# Changing a nanobody against an MmcQ/YjbR family protein

The target is an MmcQ/YjbR family DNA-binding protein from Sphingomonas.

Target sequence: MTDFLSRIRDIAMLLPGTTEQGGDGEIHFLVKGSPFLRVSGTSSAIHLCVADEGQEPHWSEVTLSADSDWTLVEDRIARSWELVAPTELLEAGGR

Starting nanobody, numbered sequentially along its chain: QVQLQESGGGLVQPGGSLRLSCAASGTAISRLLMGWYRQAPGKERELVASILLSGRTFYAESVEGRFTISRDNVKNTLYLQMNSLKPEDTAMYYCRDALSNSWGQGTQVTVSS

The predicted pose of the binder on its target:
Amino acid sequence: MTDFLSRIRDIAMLLPGTTEQGGDGEIHFLVKGSPFLRVSGTSSAIHLCVADEGQEPHWSEVTLSADSDWTLVEDRIARSWELVAPTELLEAGGR
Amino acid sequence: QVQLQESGGGLVQPGGSLRLSCAASGTAISRLLMGWYRQAPGKERELVASILLSGRTFYAESVEGRFTISRDNVKNTLYLQMNSLKPEDTAMYYCRDALSNSWGQGTQVTVSS
């Protein structure tokens, strides 16, 4: 069994202002009360916010496997946090 | 097993600067997922700054624009540069690797007139 949740939690909890809410087979990570990452406990799927240049943010699914590039996954999580975080936190980091 | 040792704390006046060091051993620091935390008397330990595997950095609101986290892969050391220090920055400062949940012993920073 691969413990993707532990690795995702380690990454998410290093992003300032992040809290975790669990329940009903999903874990949600929020920055200052706004969700930026959801992890399904019953599958190897995570959902996070993405946006192309000039586009509105939207939720996207990333499927994890033993072959996943964790540097890329880390980057996707951090970018989701940046799209959601309040301006005060963005001025302090995230560049 | 990763071992971490902080240094560089001390007594400094408001407006002053300090640089904290966290020497890592047991593995290359570039493979660690690290942060600086602090604990003031009577308060819970809080995240101050973090650096991800990619080298991207993040900071708590309370230290915005004043603190800088960095790492030196050659010296295997994590740094926290603290500028424009305030009395509310007084705390025990710890470095941590999230992947192994390893902590240093801490270094005291006291900002007082």

All structures and binding outcomes here are computed predictions, not measurements.

## 1. Leu52His/Leu99Lys

Does the binder hold more weakly or more strongly with Leu52His/Leu99Lys?

Prediction: Much more weakly than the reference, which is the starting design. There, Leu52 in CDR2 rests against target Leu14 and Glu74, and Leu99 in CDR3 against target Arg7. The mutant has no reliable docked position. Lost nonpolar packing or repulsion between lysine and arginine could contribute.

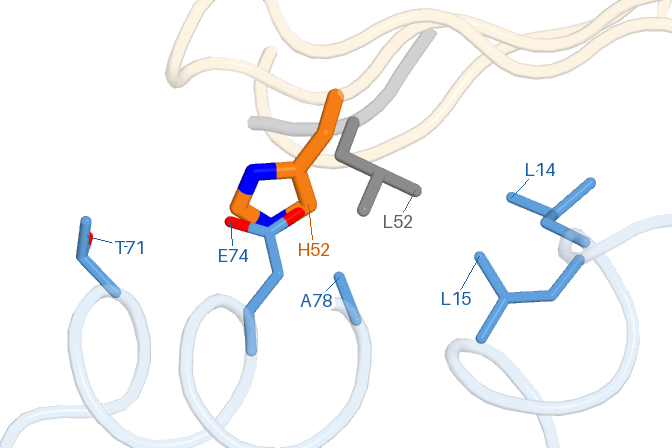
Leu52His, overlaid on the reference pose near target Leu14 and Glu74, with the old side chain gray, the new one orange and target residues blue. Only one of the repeated predictions is pictured each time, with dashes for its possible hydrogen bonds; the text goes by what most predictions agree on, which may be fewer bonds.

## 2. Arg56Leu

After Arg56Leu, does binding go down?

Prediction: No, it stays about level, and the reference stands. Arg56 in CDR2 forms salt bridges with target Asp75 and Glu82, while leucine only grazes target Asp75 and Arg95. The arginine also sits near the like-charged target Arg79, which may offset its attractions.

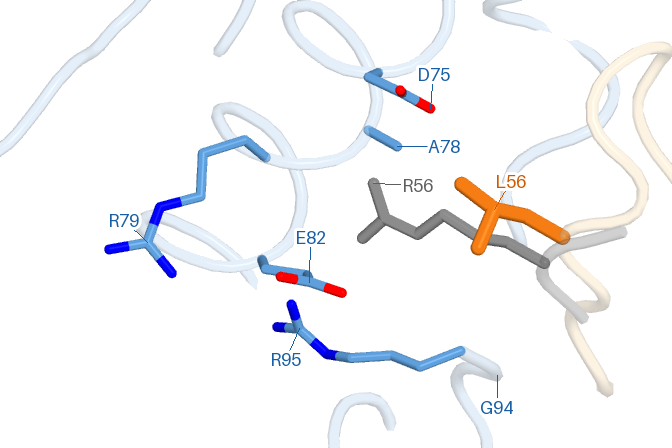
Arg56Leu near target Asp75, Arg79, Glu82 and Arg95.

## 3. Ala28Pro/Arg31Glu

Does Ala28Pro/Arg31Glu hurt or help binding?

Prediction: Neither, so it is not kept. These CDR1 positions make no lasting contact with the target before or after, which probably explains why even a charge reversal matters little.

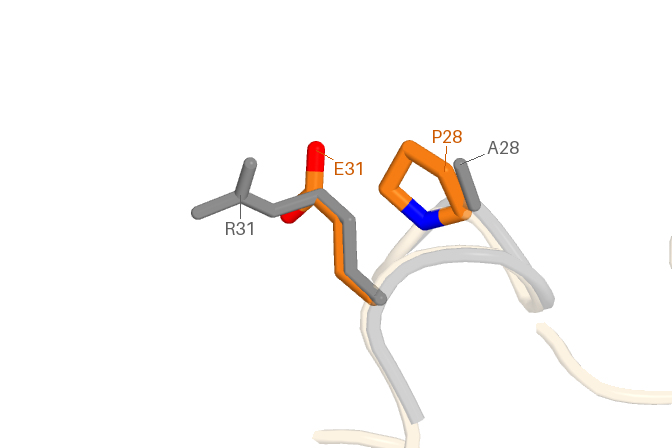
Ala28Pro/Arg31Glu, with no target residue near enough to draw.

## 4. Leu33Phe/Ser54Tyr

How would Leu33Phe/Ser54Tyr change the interaction?

Prediction: It would weaken it greatly. Leu33 in CDR1 lies against target Asp10, Ile11 and Leu14, and the backbone of Ser54 in CDR2 hydrogen-bonds to target Glu74. With both enlarged, the binder finds no dependable placement. One or both rings may crowd the target's helices.

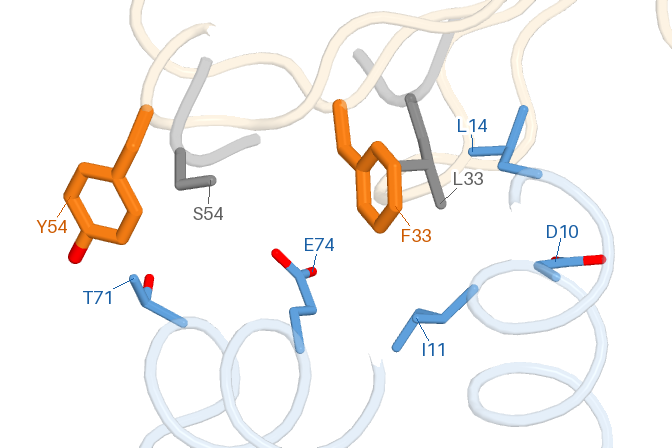
Leu33Phe/Ser54Tyr near target Asp10, Ile11, Leu14 and Glu74.

## 5. Leu53Tyr

How does Leu53Tyr compare with the reference in affinity?

Prediction: It falls short. At this CDR2 position, both leucine and tyrosine press against target Glu74 and hydrogen-bond to it through the backbone. These unchanged contacts do not explain the loss.

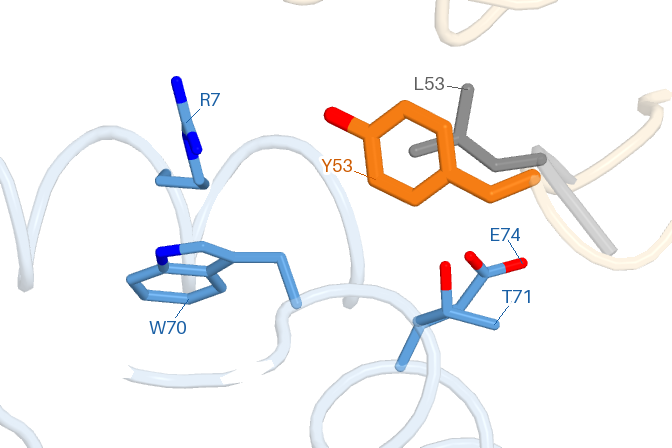
Leu53Tyr near target Arg7, Trp70, Thr71 and Glu74.

## 6. Ser54Phe/Thr57Ile

Is Ser54Phe/Thr57Ile the better binder?

Prediction: No, it is far worse. Phe54 keeps the backbone bond to target Glu74 and adds packing against target Thr71, Glu74 and Asp75. Position 57 in CDR2 only brushes target Gly93 and Gly94 either way. The extra contact may be unfavorable because it puts a nonpolar ring against acidic groups that prefer water.

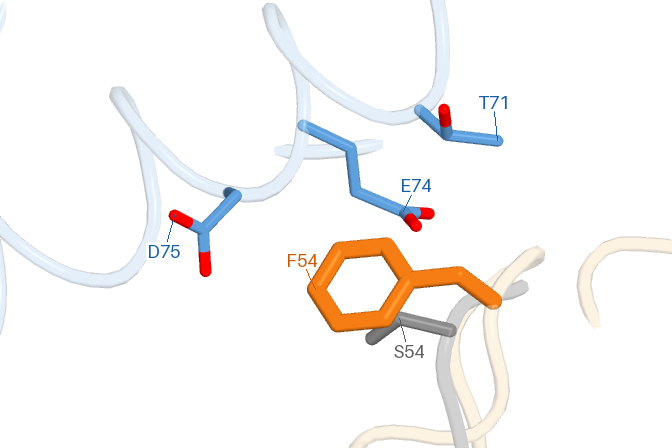
Ser54Phe beside target Thr71, Glu74 and Asp75.

## 7. Leu52Ser/Leu99Asn

Is binding weaker or stronger with Leu52Ser/Leu99Asn?

Prediction: Weaker. Ser52 still meets target Glu74 but no longer reaches target Leu14, and the binder's Ser54 loses its backbone bond to Glu74. Asn99 gives up target Arg7 and hardly reaches target Asp10. A less well-seated CDR2 is a plausible cause, though neither change is tested alone.

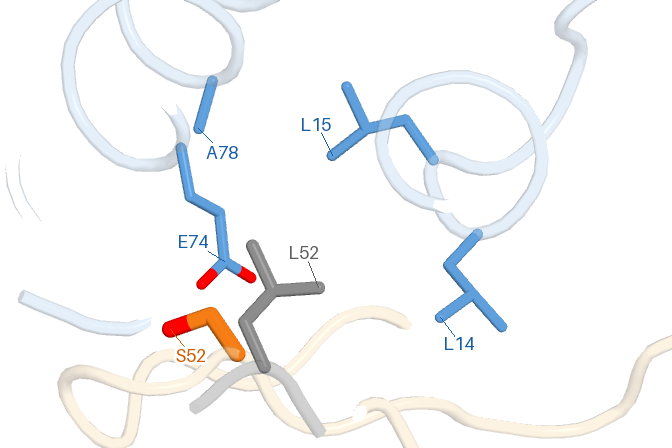
Leu52Ser near target Leu14, Leu15, Glu74 and Ala78.

## 8. Leu53Trp/Ala98Ile

Does binding drop after Leu53Trp/Ala98Ile?

Prediction: Yes, sharply. In the reference, Leu53 contacts target Glu74, and Ala98 in CDR3 sits against target Asp10. The mutant cannot be placed with confidence. Together with Leu53Tyr, this suggests that rings suit position 53 poorly, although the larger residue at 98 could also interfere.

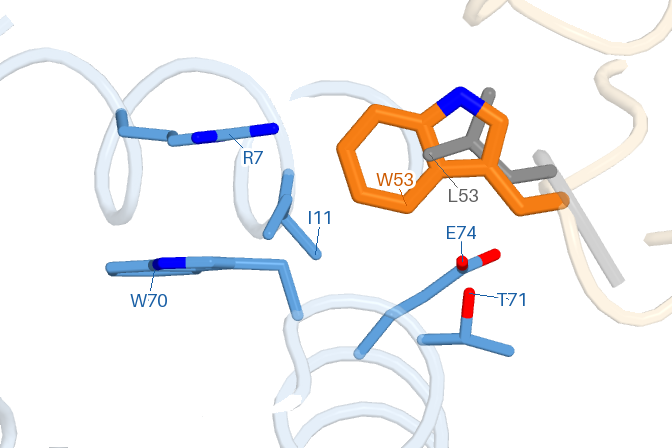
Leu53Trp near target Arg7, Ile11, Trp70 and Glu74.

## 9. Ser50Asp/Tyr59Ala

Does Ser50Asp/Tyr59Ala help binding or hurt it?

Prediction: It hurts badly. In CDR2, Ser50 nestles against target Leu14 and hydrogen-bonds to its backbone, while Tyr59 covers target Ala92 and Gly93. No convincing complex emerges for the mutant. Burying a charge beside Leu14 is probably costly, but the tyrosine is lost at the same time.

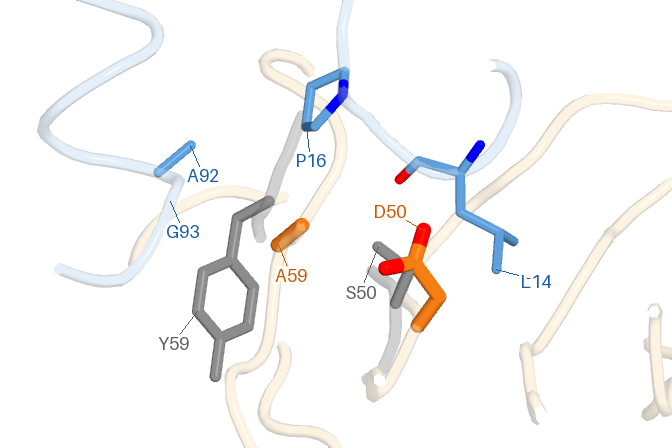
Ser50Asp/Tyr59Ala near target Leu14, Pro16, Ala92 and Gly93.

## 10. Leu53Ile/Phe58Ser

What would Leu53Ile/Phe58Ser do to the interaction?

Prediction: It would weaken it severely. Ile53 keeps the backbone bond to target Glu74 but loses the packing there. Phe58 in CDR2 fills a largely nonpolar patch of target Leu15, Pro16, Ala78, Trp81 and Gly94, where serine reaches only Pro16. Emptying that patch is the likelier cause.

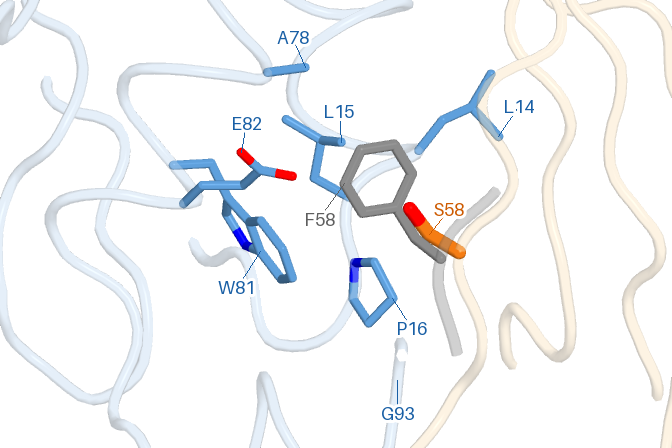
Phe58Ser near target Leu15, Pro16, Ala78 and Trp81.

## 11. Leu52Arg/Phe58Trp

How does the affinity of Leu52Arg/Phe58Trp measure up to the reference?

Prediction: It falls far short. The changes replace the binder's leucine against target Leu14 and its phenylalanine against target Pro16 and Trp81, and the docking becomes uncertain. Arginine may suit the nonpolar contact poorly, or tryptophan may be too large.

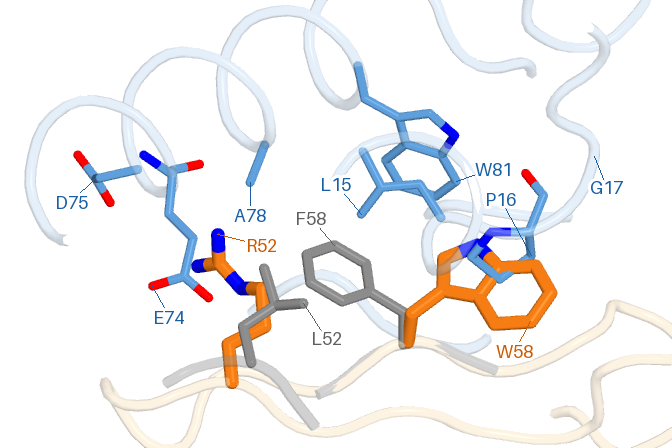
Leu52Arg/Phe58Trp, overlaid on the reference pose near target Pro16, Glu74, Ala78 and Trp81.

## 12. Arg56Ser/Phe58Arg

Does Arg56Ser/Phe58Arg make a better binder?

Prediction: No, a much worse one. Ser56 has no lasting target contact, Arg58 keeps only target Pro16 and Trp81, and the binder's Leu52 slips off target Leu14. Since Arg56Leu gives up the salt bridges at little predicted cost, suspicion falls on the charge placed in Phe58's nonpolar patch.

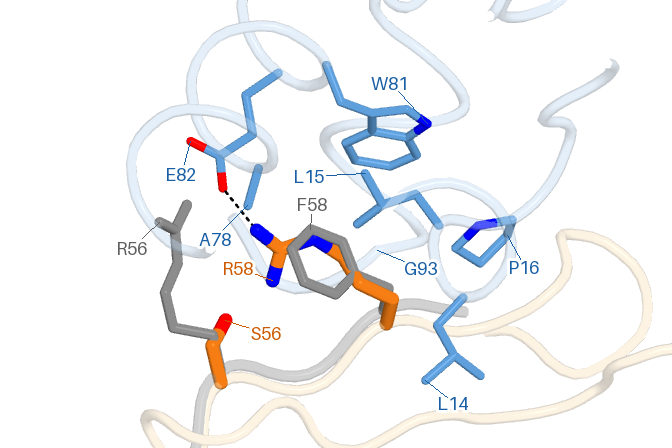
Arg56Ser/Phe58Arg near target Leu15, Pro16, Trp81 and Glu82.

## 13. Leu53Ile

Does Leu53Ile alone make binding weaker or stronger?

Prediction: Stronger, and this mutant becomes the reference. Isoleucine retains the backbone bond to target Glu74 while shedding the packing, so the contacts do not explain the gain. Its branching near the backbone may steady the loop. The result also points to Phe58Ser as the harmful change in mutant 10.

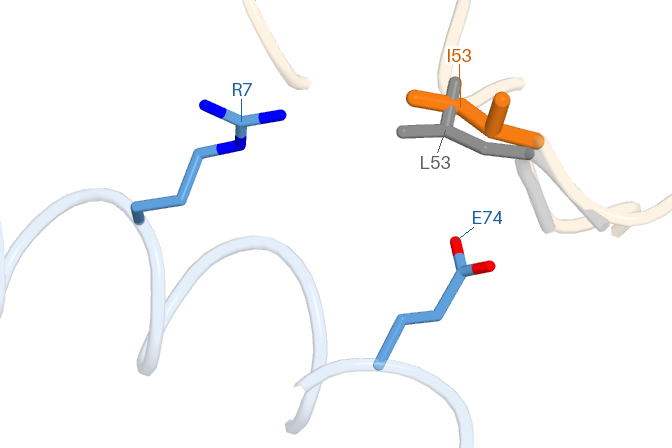
Leu53Ile near target Arg7 and Glu74.

## 14. Ser50Thr/Ser54Leu

With Ser50Thr/Ser54Leu, does binding decline?

Prediction: Yes, steeply. Thr50 preserves both the packing and the hydrogen bond with target Leu14. Leu54 leans on target Thr71 but loses the backbone bond to target Glu74. Every mutant that enlarges position 54 has fared badly, suggesting a need for a small polar residue, though each carries a second change.

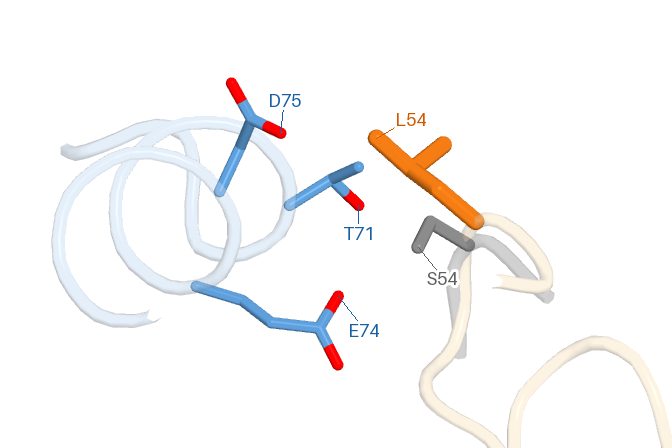
Ser54Leu beside target Thr71, Glu74 and Asp75.

## 15. Arg56Leu

Now that Ile53 is present, does Arg56Leu hurt or help binding?

Prediction: Neither, and the reference is unchanged. Arginine's salt bridges with target Asp75 and Glu82 and its packing against target Arg95 give way to faint contact with target Asp75 and Ala78. The binder's Ser54 gains another hydrogen bond to target Glu74, which may compensate.

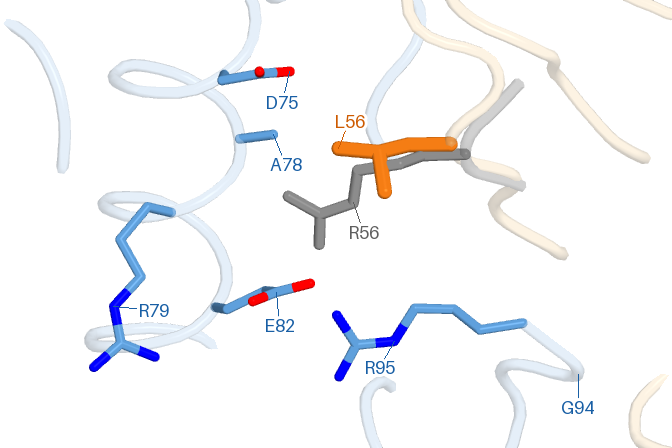
Arg56Leu near target Asp75, Ala78, Glu82 and Arg95.

## 16. Arg56Leu/Tyr59Ser

How would Arg56Leu/Tyr59Ser affect the interaction?

Prediction: It would strengthen it, and both changes enter the reference. Leu56 drops the salt bridges but rests against target Arg95. Ser59 trades tyrosine's packing on target Ala92 and Gly93 for a hydrogen bond to the Ala92 backbone. The binder's framework Glu64 also loses an unfavorable approach to target Glu91. Because Arg56Leu alone is neutral, the gain probably comes from Ser59 or from the pairing.

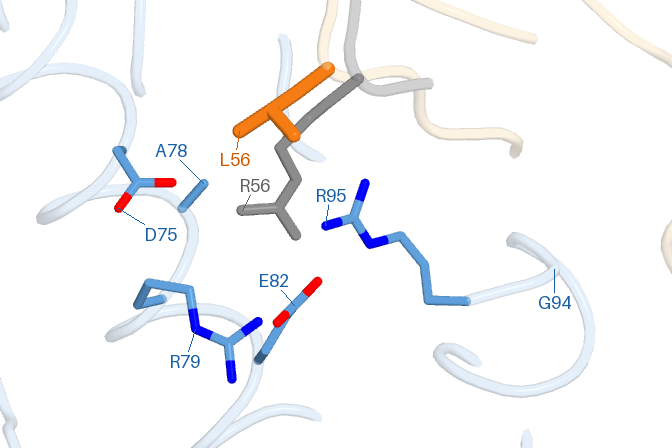
Arg56Leu near target Asp75, Arg79, Glu82 and Arg95.

## 17. Ser50Ile

Where does Ser50Ile stand against the reference in affinity?

Prediction: Far below it, with no trustworthy bound arrangement. Isoleucine lacks the hydroxyl with which serine can bond to the backbone of target Leu14, and it adds bulk. Threonine keeps that bond in mutant 14 yet also fares poorly, so size may matter as well.

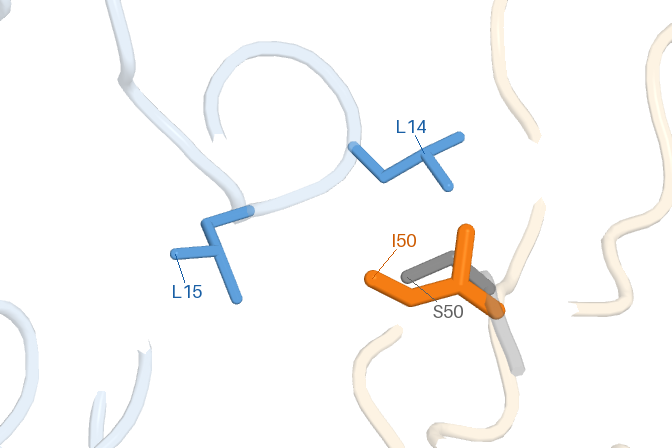
Ser50Ile beside target Leu14 and Leu15.

## 18. Leu33Arg/Leu99Gly

Is Leu33Arg/Leu99Gly the better binder?

Prediction: Yes, and both changes are kept. Arg33 gives up packing against target Asp10 and Leu14, stays against target Ile11 and forms a salt bridge with target Glu74. Gly99 leaves target Arg7 and only skims target Asp10. Arginine's long stem and charged tip seem suited to this mixed surface, but the two changes cannot be credited separately.

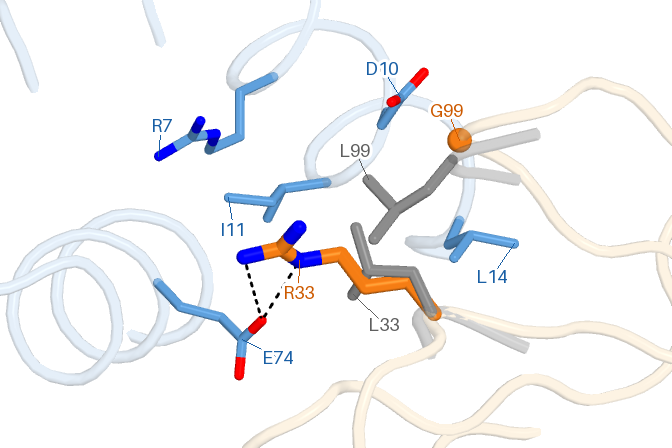
Leu33Arg/Leu99Gly near target Arg7, Asp10, Ile11, Leu14 and Glu74.

## The final design

The best design overall carries Leu33Arg/Leu53Ile/Arg56Leu/Tyr59Ser/Leu99Gly. It is predicted to bind far better than the start, with a confidently modelled interface.

Final sequence: QVQLQESGGGLVQPGGSLRLSCAASGTAISRLRMGWYRQAPGKERELVASILISGLTFSAESVEGRFTISRDNVKNTLYLQMNSLKPEDTAMYYCRDAGSNSWGQGTQVTVSS

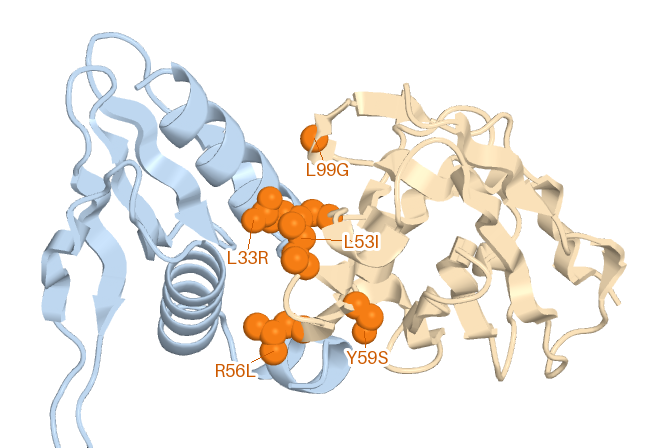
The final complex, with the target pale blue, the binder pale orange and the changed side chains as orange spheres.

## What does this target want from a binder?

The predictions favor nonpolar cover for two neighboring patches. Target Leu14 takes the binder's Leu47, Leu52 and Ala98, with a small Ser50 bonding to its backbone. Target Leu15, Pro16 and Trp81 take the ring of Phe58.

Target Glu74 is the polar hub. The favored binder meets it with a salt bridge from Arg33 and hydrogen bonds from Ser54 and the backbone of Ile53. At the edge, the binder's framework Glu61 pairs with target Lys32.

Other positions look more forgiving. The binder's position 56 needs no salt bridge, serine at 59 and glycine at 99 each belong to a favored pair, and 28 and 31 lie outside the interface.

The predictions disfavor replacing Ser50 or Phe58 and putting a ring at 53. They also caution against bulk at 54 and polar residues at 52, although that evidence comes only from paired changes.